Side-chain substitutions in a minibinder for a Streptomyces SLOG family protein

The target is a SLOG family protein from Streptomyces.

Target sequence: MKILVTGSRDWEDAATVERAIFHALYETKTAHRESVLIHGACPTGADAQAARYATAMGMHVLAVPAQWDRWGKSAGYIRNGEMIDLDPDVCLAFIRSRSRGASMTADLAEKAGIETRRVLA

Starting binder sequence: QEEEERQFFRDALEWLLERIKKEGLPPELEEKAEEVRKRVDTDDITELEYAVFELARAYVRQKEEKRARQ

The predicted pose of the binder on its target:
Amino acid sequence: MKILVTGSRDWEDAATVERAIFHALYETKTAHRESVLIHGACPTGADAQAARYATAMGMHVLAVPAQWDRWGKSAGYIRNGEMIDLDPDVCLAFIRSRSRGASMTADLAEKAGIETRRVLA
Amino acid sequence: QEEEERQFFRDALEWLLERIKKEGLPPELEEKAEEVRKRVDTDDITELEYAVFELARAYVRQKEEKRARQ
């Protein structure tokens, strides 16, 4: 199972991120060690929290960093498209203070036909 | 269907127990994980879901605390 996590860089509630990942795997009866966590390589917020949980639980972790030196200001948008192109089975979006970046990634996933779950704070 | 749910919990518990033992985490966490493992075949599925997730959270927290001390 491929799980895309996106979210605000200032997301604080790690338990909510961890529960969403656990429940997504439980719903599909998919073992953690047979699953992949895809994230945007943000060192803080939901990305970091999801990566720590996934690593601790033996999931495969696929970090997709933006290539700022190659694409400049477009790097974030391109990276988000790269994550969608990996065809995740579900997108988990953790959006604080109506963050537009996390909302845009969730919107892209939804338009691509990916099951998308938004958690607002 | 219920057997698939129990297998999901067994896979998670086996991983958690192996990591807790290997990493030398607090014996209280190992004892709690063993208690849940003994119930995995008989307990209510909803209670197992809660118990296994709380073990996973407790394990992640212990790893973060250990990392922070280093």
């Amino acid at each position: 199972m491929k799980i895309l996590v996106t979210g605000s860089r200032d997301w604080e509630d790690a338990a909510t991120v961890e529960r969403a990942i656990f429940h997504a795997l439980y719903e599909t009866k998919t073992a953690h060690r047979e699953s992949v966590l895809i994230h945007g390589a943000c060192p803080t917020g939901a990305d970091a929290q999801a990566a720590r949980y996934a690593t601790a639980m033996g999931m495969h972790v696929l970090a997709v960093p933006a290539q700022w030196d190659r694409w400049g200001k477009s790097a974030g948008y391109i990276r988000n498209g790269e994550m969608i192109d990996l065809d995740p089975d579900v997108c988990l979006a953790f959006i604080r203070s109506r963050s537009r970046g996390a909302s845009m990634t969730a919107d892209l996933a939804e338009k691509a036909g990916i099951e998308t779950r938004r958690v607002l704070a | 269907q219920e057997e698939e749910e129990r297998q999901f919990f067994r896979d998670a518990l086996e991983w958690l127990l192996e990591r807790i033992k290997k990493e030398g985490l607090p014996p209280e966490l190992e004892e709690k994980a063993e208690e849940v493992r003994k119930r995995v075949d008989t307990d209510d599925i909803t209670e197992l879901e809660y118990a296994v997730f709380e073990l996973a959270r407790a394990y992640v927290r212990q790893k973060e605390e250990k990392r922070a001390r280093q």

Every structure and binding effect described here is computed, not measured.

The first variant makes three substitutions in the starting binder, E5V, Y59E and E64D, and the result is a large predicted loss. Originally, binder E5 hydrogen-bonds to target Y26 and lies against K29, binder Y59 rests on target A56, and binder E64 forms a salt bridge with target R52. The variant cannot be placed reliably on the target, and no single substitution can be blamed. The starting binder remains the reference, the best design so far, from which the next variant is made.

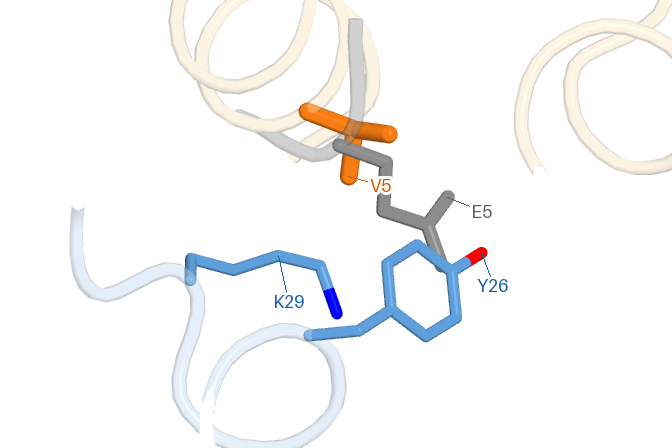
Binder E5V beside target Y26 and K29, with the old side chain in gray, the new one in orange and target residues in blue. In every panel, a dashed line is a polar contact in that particular model; only those that persist from model to model count as bonds in the text.

E5Y on its own is expected to help. The tyrosine gives up the hydrogen bond to target Y26 but still lies against Y26 and K29. Elsewhere, binder I45 comes into contact with target Y26, and binder R57 loses its salt bridge to target E18. An aromatic ring plausibly suits a surface made of another ring and the hydrocarbon stem of a lysine. This variant becomes the reference.

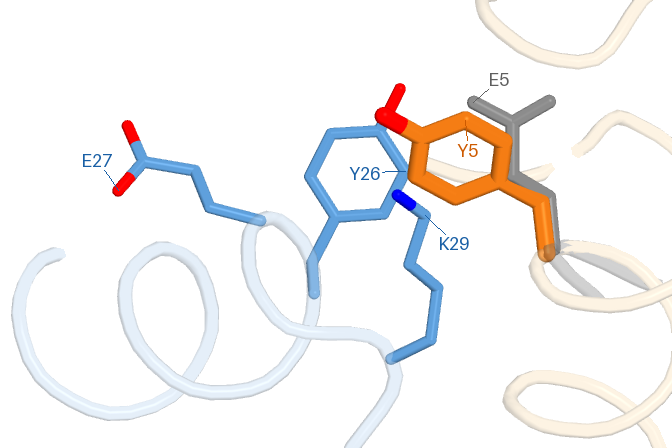
Binder E5Y with target Y26, E27 and K29.

V60A brings a large predicted loss. The valine sits against target Y53, whereas alanine only grazes target Y53 and A56. Binder Y59 gains contact with target M57, but farther away binder F8 loses target H32, and binder D11 loses both target A31 and its salt bridge to R33. Removing two methyl groups may therefore change how the whole binder sits.

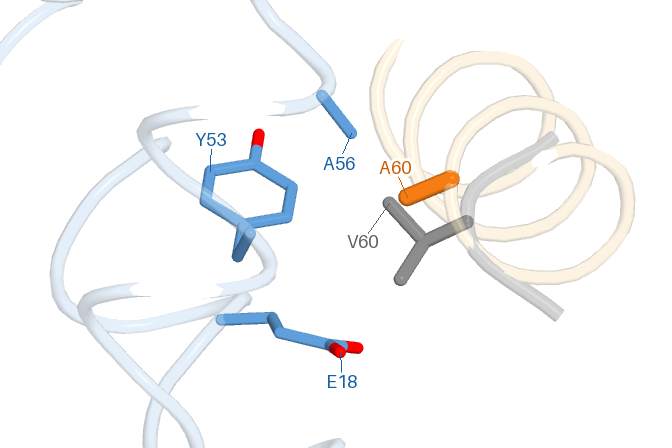
Binder V60A with target E18, Y53 and A56.

R57N is expected to hurt badly. The arginine rests on target A15, while the asparagine hydrogen-bonds to target E18, and binder Y59 adds a hydrogen bond to the backbone of target A56. These contacts do not explain the loss. One possibility is that asparagine, a poor helix former, unsettles the binder's third helix.

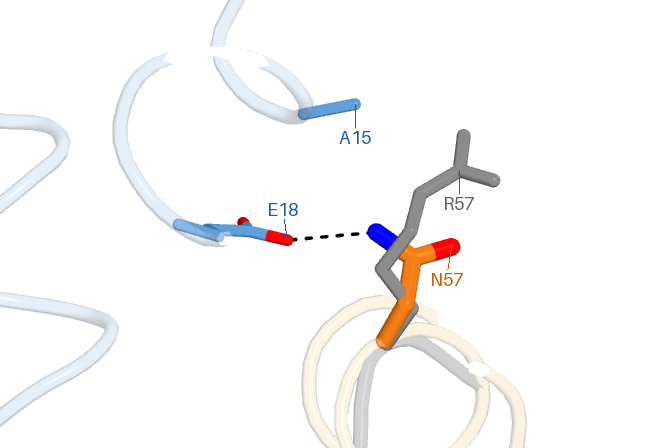
Binder R57N near target A15 and E18.

Together, L16I, E49Y and A56S give a predicted gain. Binder positions 16 and 56 touch target M57 both before and after. At binder position 49, tyrosine keeps the glutamate's hydrogen bond to target H23 and its contact with Y26, and also packs against target F22 and H23. Binder Y59 now touches target M57 and hydrogen-bonds to the backbone of target A56. Fuller coverage of the target's aromatic patch is a reasonable explanation, but the three contributions cannot be separated. All three substitutions pass into the new reference, alongside E5Y.

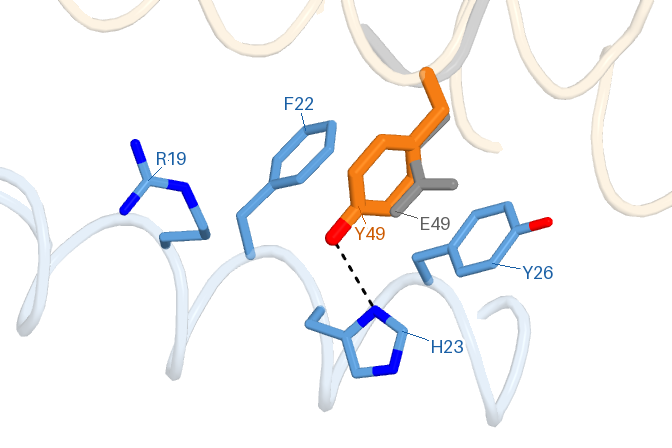
Binder E49Y with target R19, F22, H23 and Y26.

E64Y leaves predicted binding essentially unchanged. Tyrosine still lies along target R52 but cannot form the glutamate's salt bridge. Either this charge pair contributes little, or contact with the ring makes up for it. As with any tie, the reference is retained.

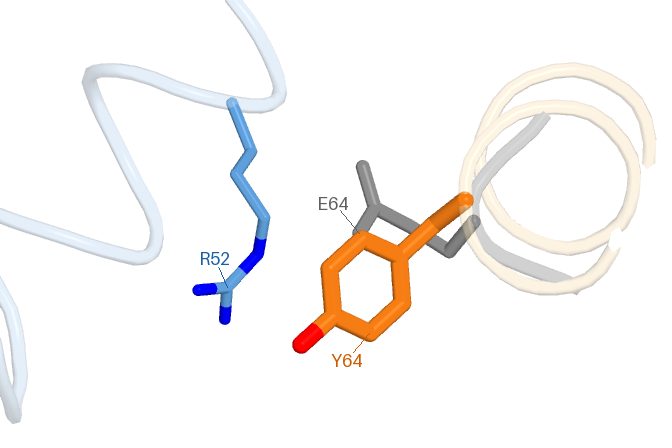
Binder E64Y beside target R52.

The charge reversal R67E is expected neither to help nor to hurt. The arginine, near the binder's C-terminus, only brushes target R52, and the glutamate makes no lasting contact. Placing an opposite charge nearby does not guarantee a salt bridge.

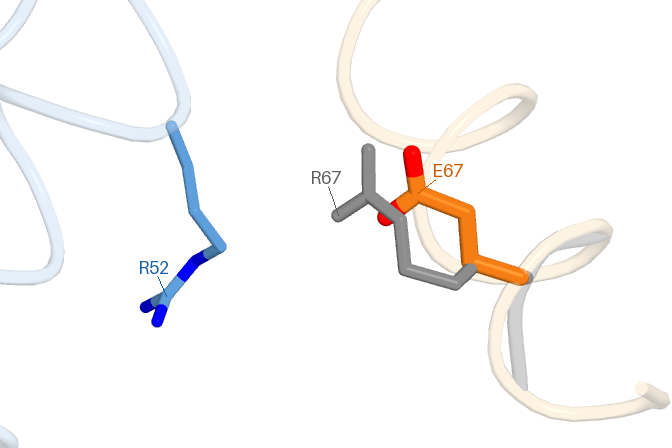
Binder R67E and target R52.

With Y49F there is no clear predicted gain or loss. Phenylalanine lacks the hydroxyl and loses the hydrogen bond to target H23, yet it still covers target F22, H23 and Y26. This single substitution suggests that the hydrogen bond is dispensable while the ring is in place.

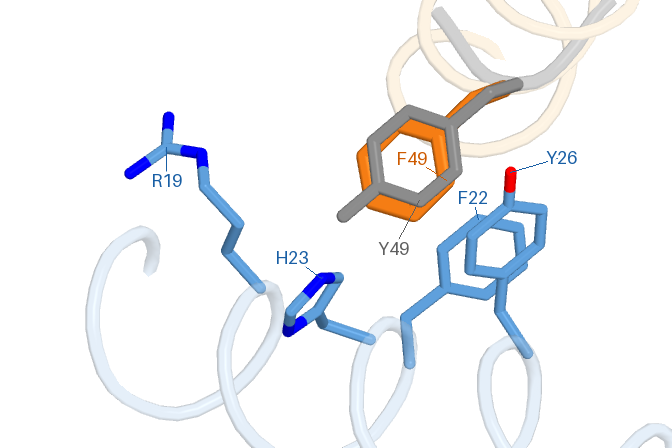
Binder Y49F with target R19, F22, H23 and Y26.

The combination of F8W, F9L and K63V is predicted to be neutral. Like the phenylalanine it replaces, binder W8 meets target F22, L25, Y26, K29 and H32, but it exchanges packing on T30 for a hydrogen bond to that residue's backbone. Binder L9 keeps target Y26 and adds F22, and binder V63 stays on target A56. Other contacts come and go: binder E4 gains a salt bridge to target K29, for example, while binder W15 loses its hydrogen bond to target A56. The changes may simply offset one another.

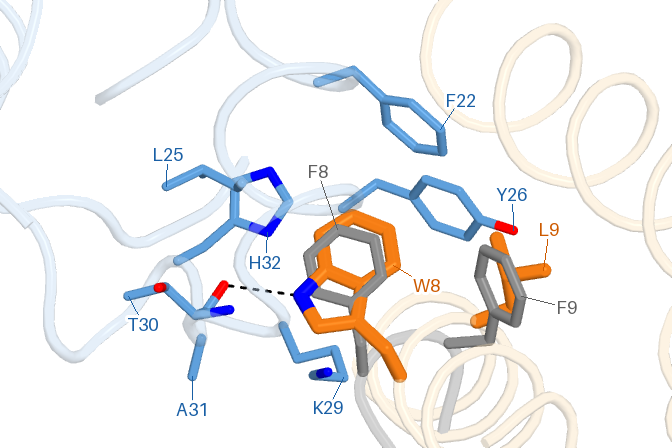
Binder F8W and F9L with target F22, L25, Y26 and K29 through H32.

Combining D11M, F53Y and V60R produces a large predicted loss. In the reference, binder D11 touches target A31 and pairs with R33, binder F53 lies across target E18, R19 and F22, and binder V60 now only skims target E18, Y53 and A56. No dependable model of the variant complex emerges. Methionine cannot keep the salt bridge, and arginine may be too bulky for the valine's place, but neither effect is isolated from that of the added hydroxyl.

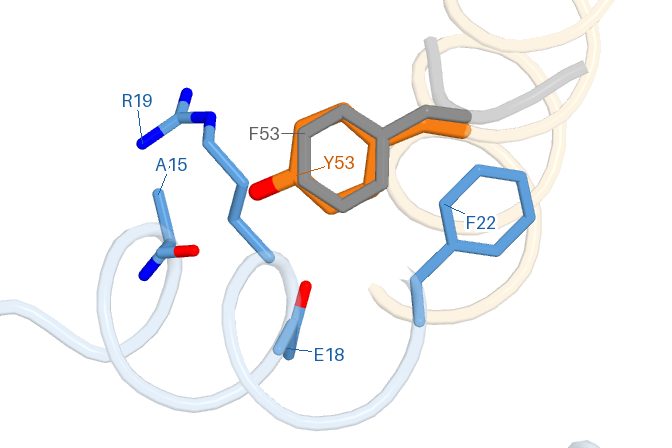
Binder F53Y, with the variant overlaid on the reference pose, near target A15, E18, R19 and F22.

Predicted binding holds steady with F53W, R57E and R67K. Tryptophan covers target E18, R19 and F22 as phenylalanine does. Binder E57 leaves target A15 and sits near the like charge of target E18, while binder K67 has no stable partner. Binder V60 gains contact with target Y53, and binder E64 packs less against target R52. In this combination, the site appears to accept both a larger ring and a potentially repulsive charge.

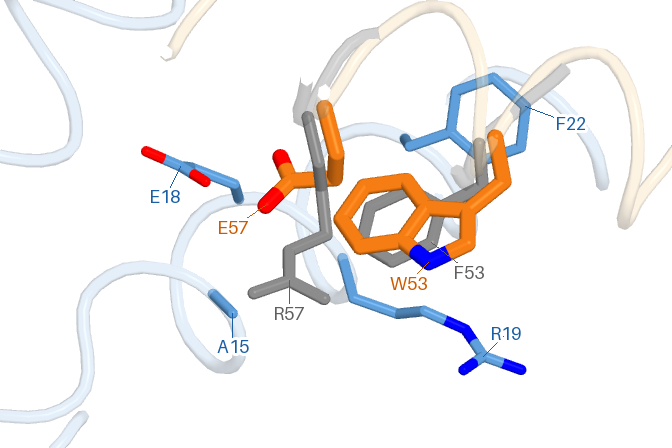
Binder F53W and R57E with target A15, E18, R19 and F22.

A variant carrying F9H, I45V and R61Q is expected to bind about as well as the reference. Histidine preserves the contact with target Y26, whereas the shorter valine hardly reaches that ring. Binder position 61 has no steady contact with either side chain, and binder D11 slips off target A31. Some thinning of the packing around target Y26 seems tolerable.

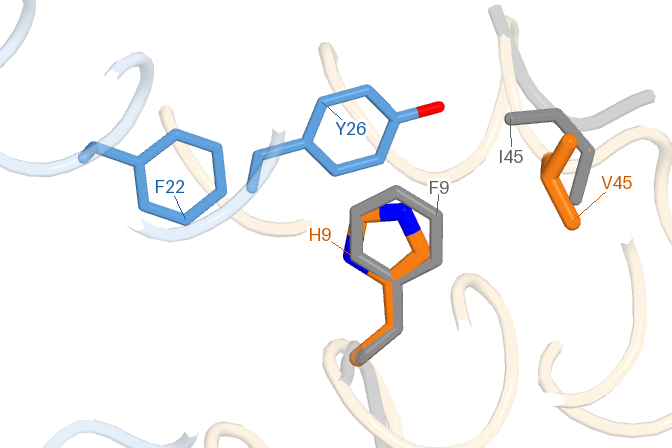
Binder F9H and I45V beside target F22 and Y26.

E4Y, Y5D and F53W together make little predicted difference. Binder Y4 stays against target K29, and binder D5 keeps contact with target Y26 and K29 while adding a salt bridge to the lysine. Binder W53 again spans target E18, R19 and F22, and binder Y49 gains a hydrogen bond to target R19. Against this, binder I45 and R57 lose target Y26 and A15, respectively. The new interactions may compensate for removing the ring at binder position 5.

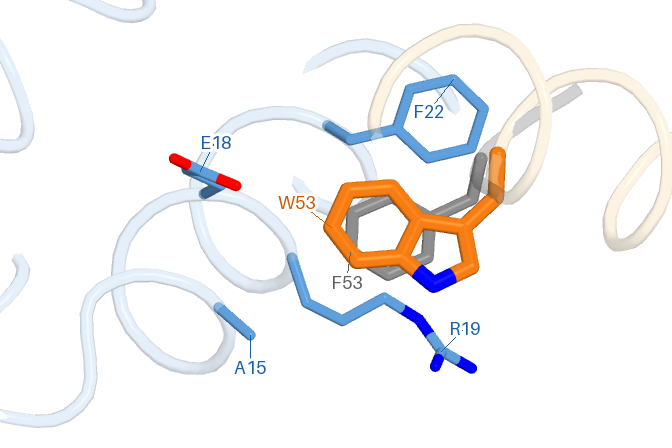
Binder F53W with target A15, E18, R19 and F22.

For Y5S, F8W and W15F, the prediction is no appreciable change. Serine hydrogen-bonds to target Y26 but no longer reaches K29, and binder W8 again bonds to the backbone of target T30. Binder F15 still lies on target M57 and G58, but without the indole NH it loses the hydrogen bonds to the backbone of target A56 and M57. Aromatic packing may be enough there, at least in this combination.

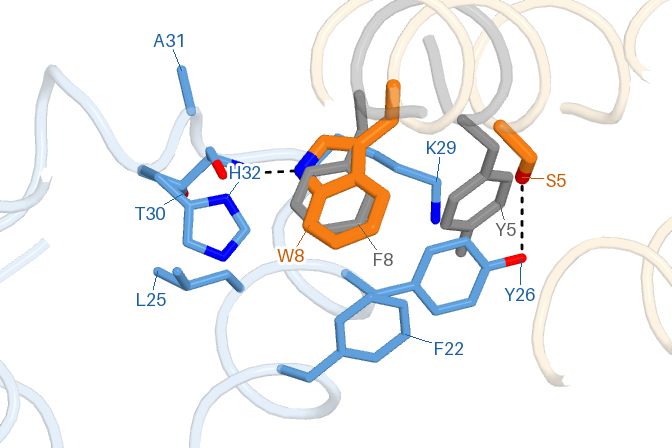
Binder F8W and Y5S with target F22, L25, Y26 and K29 through H32.

Y5S alone is neutral in the prediction. Serine trades the tyrosine's contact with target K29 for a hydrogen bond to target Y26, and binder I45 moves off that residue. A ring is thus not required at binder position 5. The earlier gain from E5Y may owe something to removing glutamate, though the tolerated variant containing D5 argues against charge as the whole explanation.

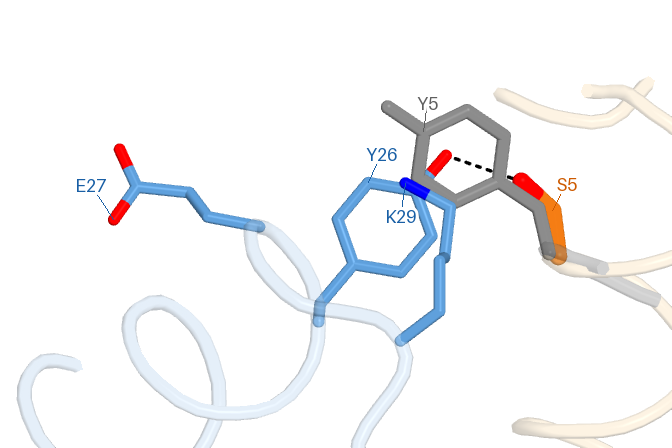
Binder Y5S near target Y26, E27 and K29.

I45M, Y49T and V52D are jointly expected to hurt severely. In the reference, all three positions face the aromatic patch: binder I45 meets target Y26, binder Y49 covers target F22, H23 and Y26, and binder V52 meets target F22. The variant's placement is too uncertain to assign contacts. Removing a ring while pressing a carboxylate against a nonpolar surface is a likely cause, although the individual costs are unknown.

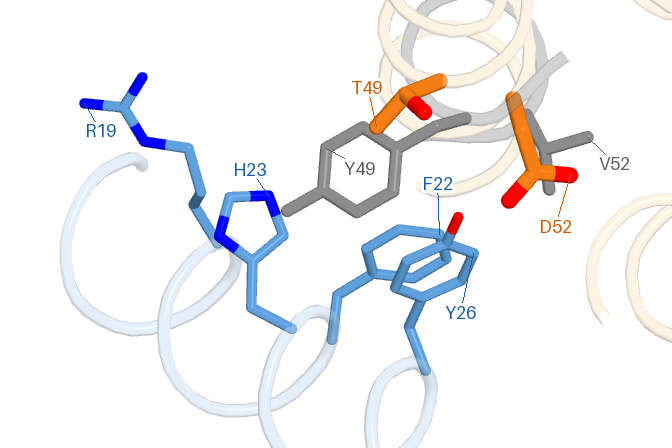
Binder Y49T and V52D with target R19, F22, H23 and Y26.

Neither a gain nor a loss is predicted for R61V. Arginine and valine both lack a persistent target contact here, which probably explains why so large a change in chemistry matters so little.

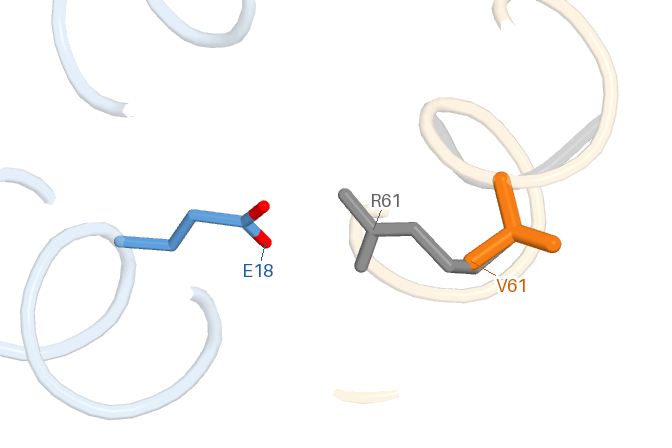
Binder R61V and target E18.

Y5P, I16Q and I45F add up to a predicted loss. Proline keeps target K29 but loses Y26, and binder F45 only grazes that tyrosine. Binder Q16 still touches target M57, now with a polar side chain, and binder W15 loses its hydrogen bond to that residue's backbone. Binder V60 does gain contact with target Y53. Poorer packing around target Y26 and M57 could be responsible, as could proline's tendency to disturb a helix.

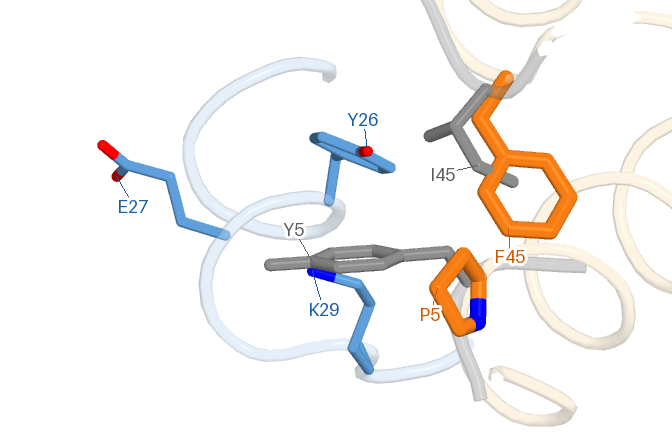
Binder Y5P and I45F with target Y26, E27 and K29.

R57K is expected to have little effect. Lysine keeps the positive charge but makes only glancing contact with target A15 and E18. The arginine's packing on target A15 therefore seems unnecessary, and its removal is unlikely to explain the loss with R57N.

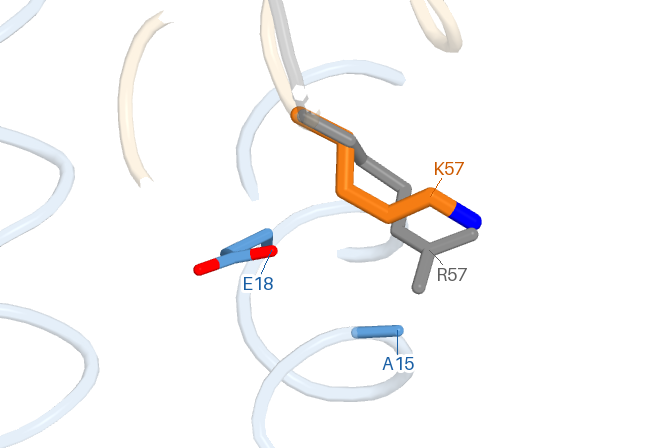
Binder R57K near target A15 and E18.

The best design overall carries E5Y, L16I, E49Y and A56S. It shows a large predicted gain over the starting binder, and its interface is modelled with confidence.

Final binder sequence: QEEEYRQFFRDALEWILERIKKEGLPPELEEKAEEVRKRVDTDDITELYYAVFELSRAYVRQKEEKRARQ

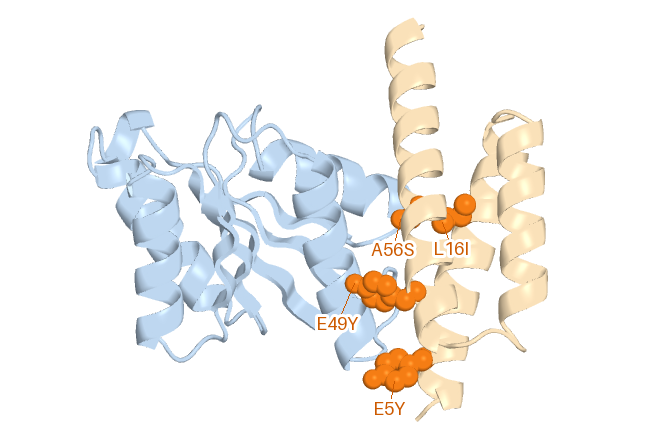
The final complex, with the target in pale blue, the binder in pale orange and side chains that differ from the start as orange spheres.

The predictions favor a binder that covers target F22, H23 and Y26 with aromatic and nonpolar side chains. On the binder, that means tyrosine or phenylalanine at 49 and phenylalanine or tryptophan at 8 and 53, supported by F9, I45 and V52. At binder position 5, tyrosine or serine is preferred to glutamate. A second patch, around target A56 and M57, is served by an aromatic residue at binder position 15 together with I16, S56 and Y59, with valine best retained at 60. Binder D11 supplies a salt bridge to target R33, though its value is not tested alone. Binder positions 61, 64 and 67 tolerate the substitutions tried.

The predictions disfavor alanine at binder position 60 and asparagine at 57. With less certainty, because these occur only in combinations, they also argue against charged residues at binder positions 52, 59 and 60, a small side chain at 49, glutamine at 16 and proline at 5.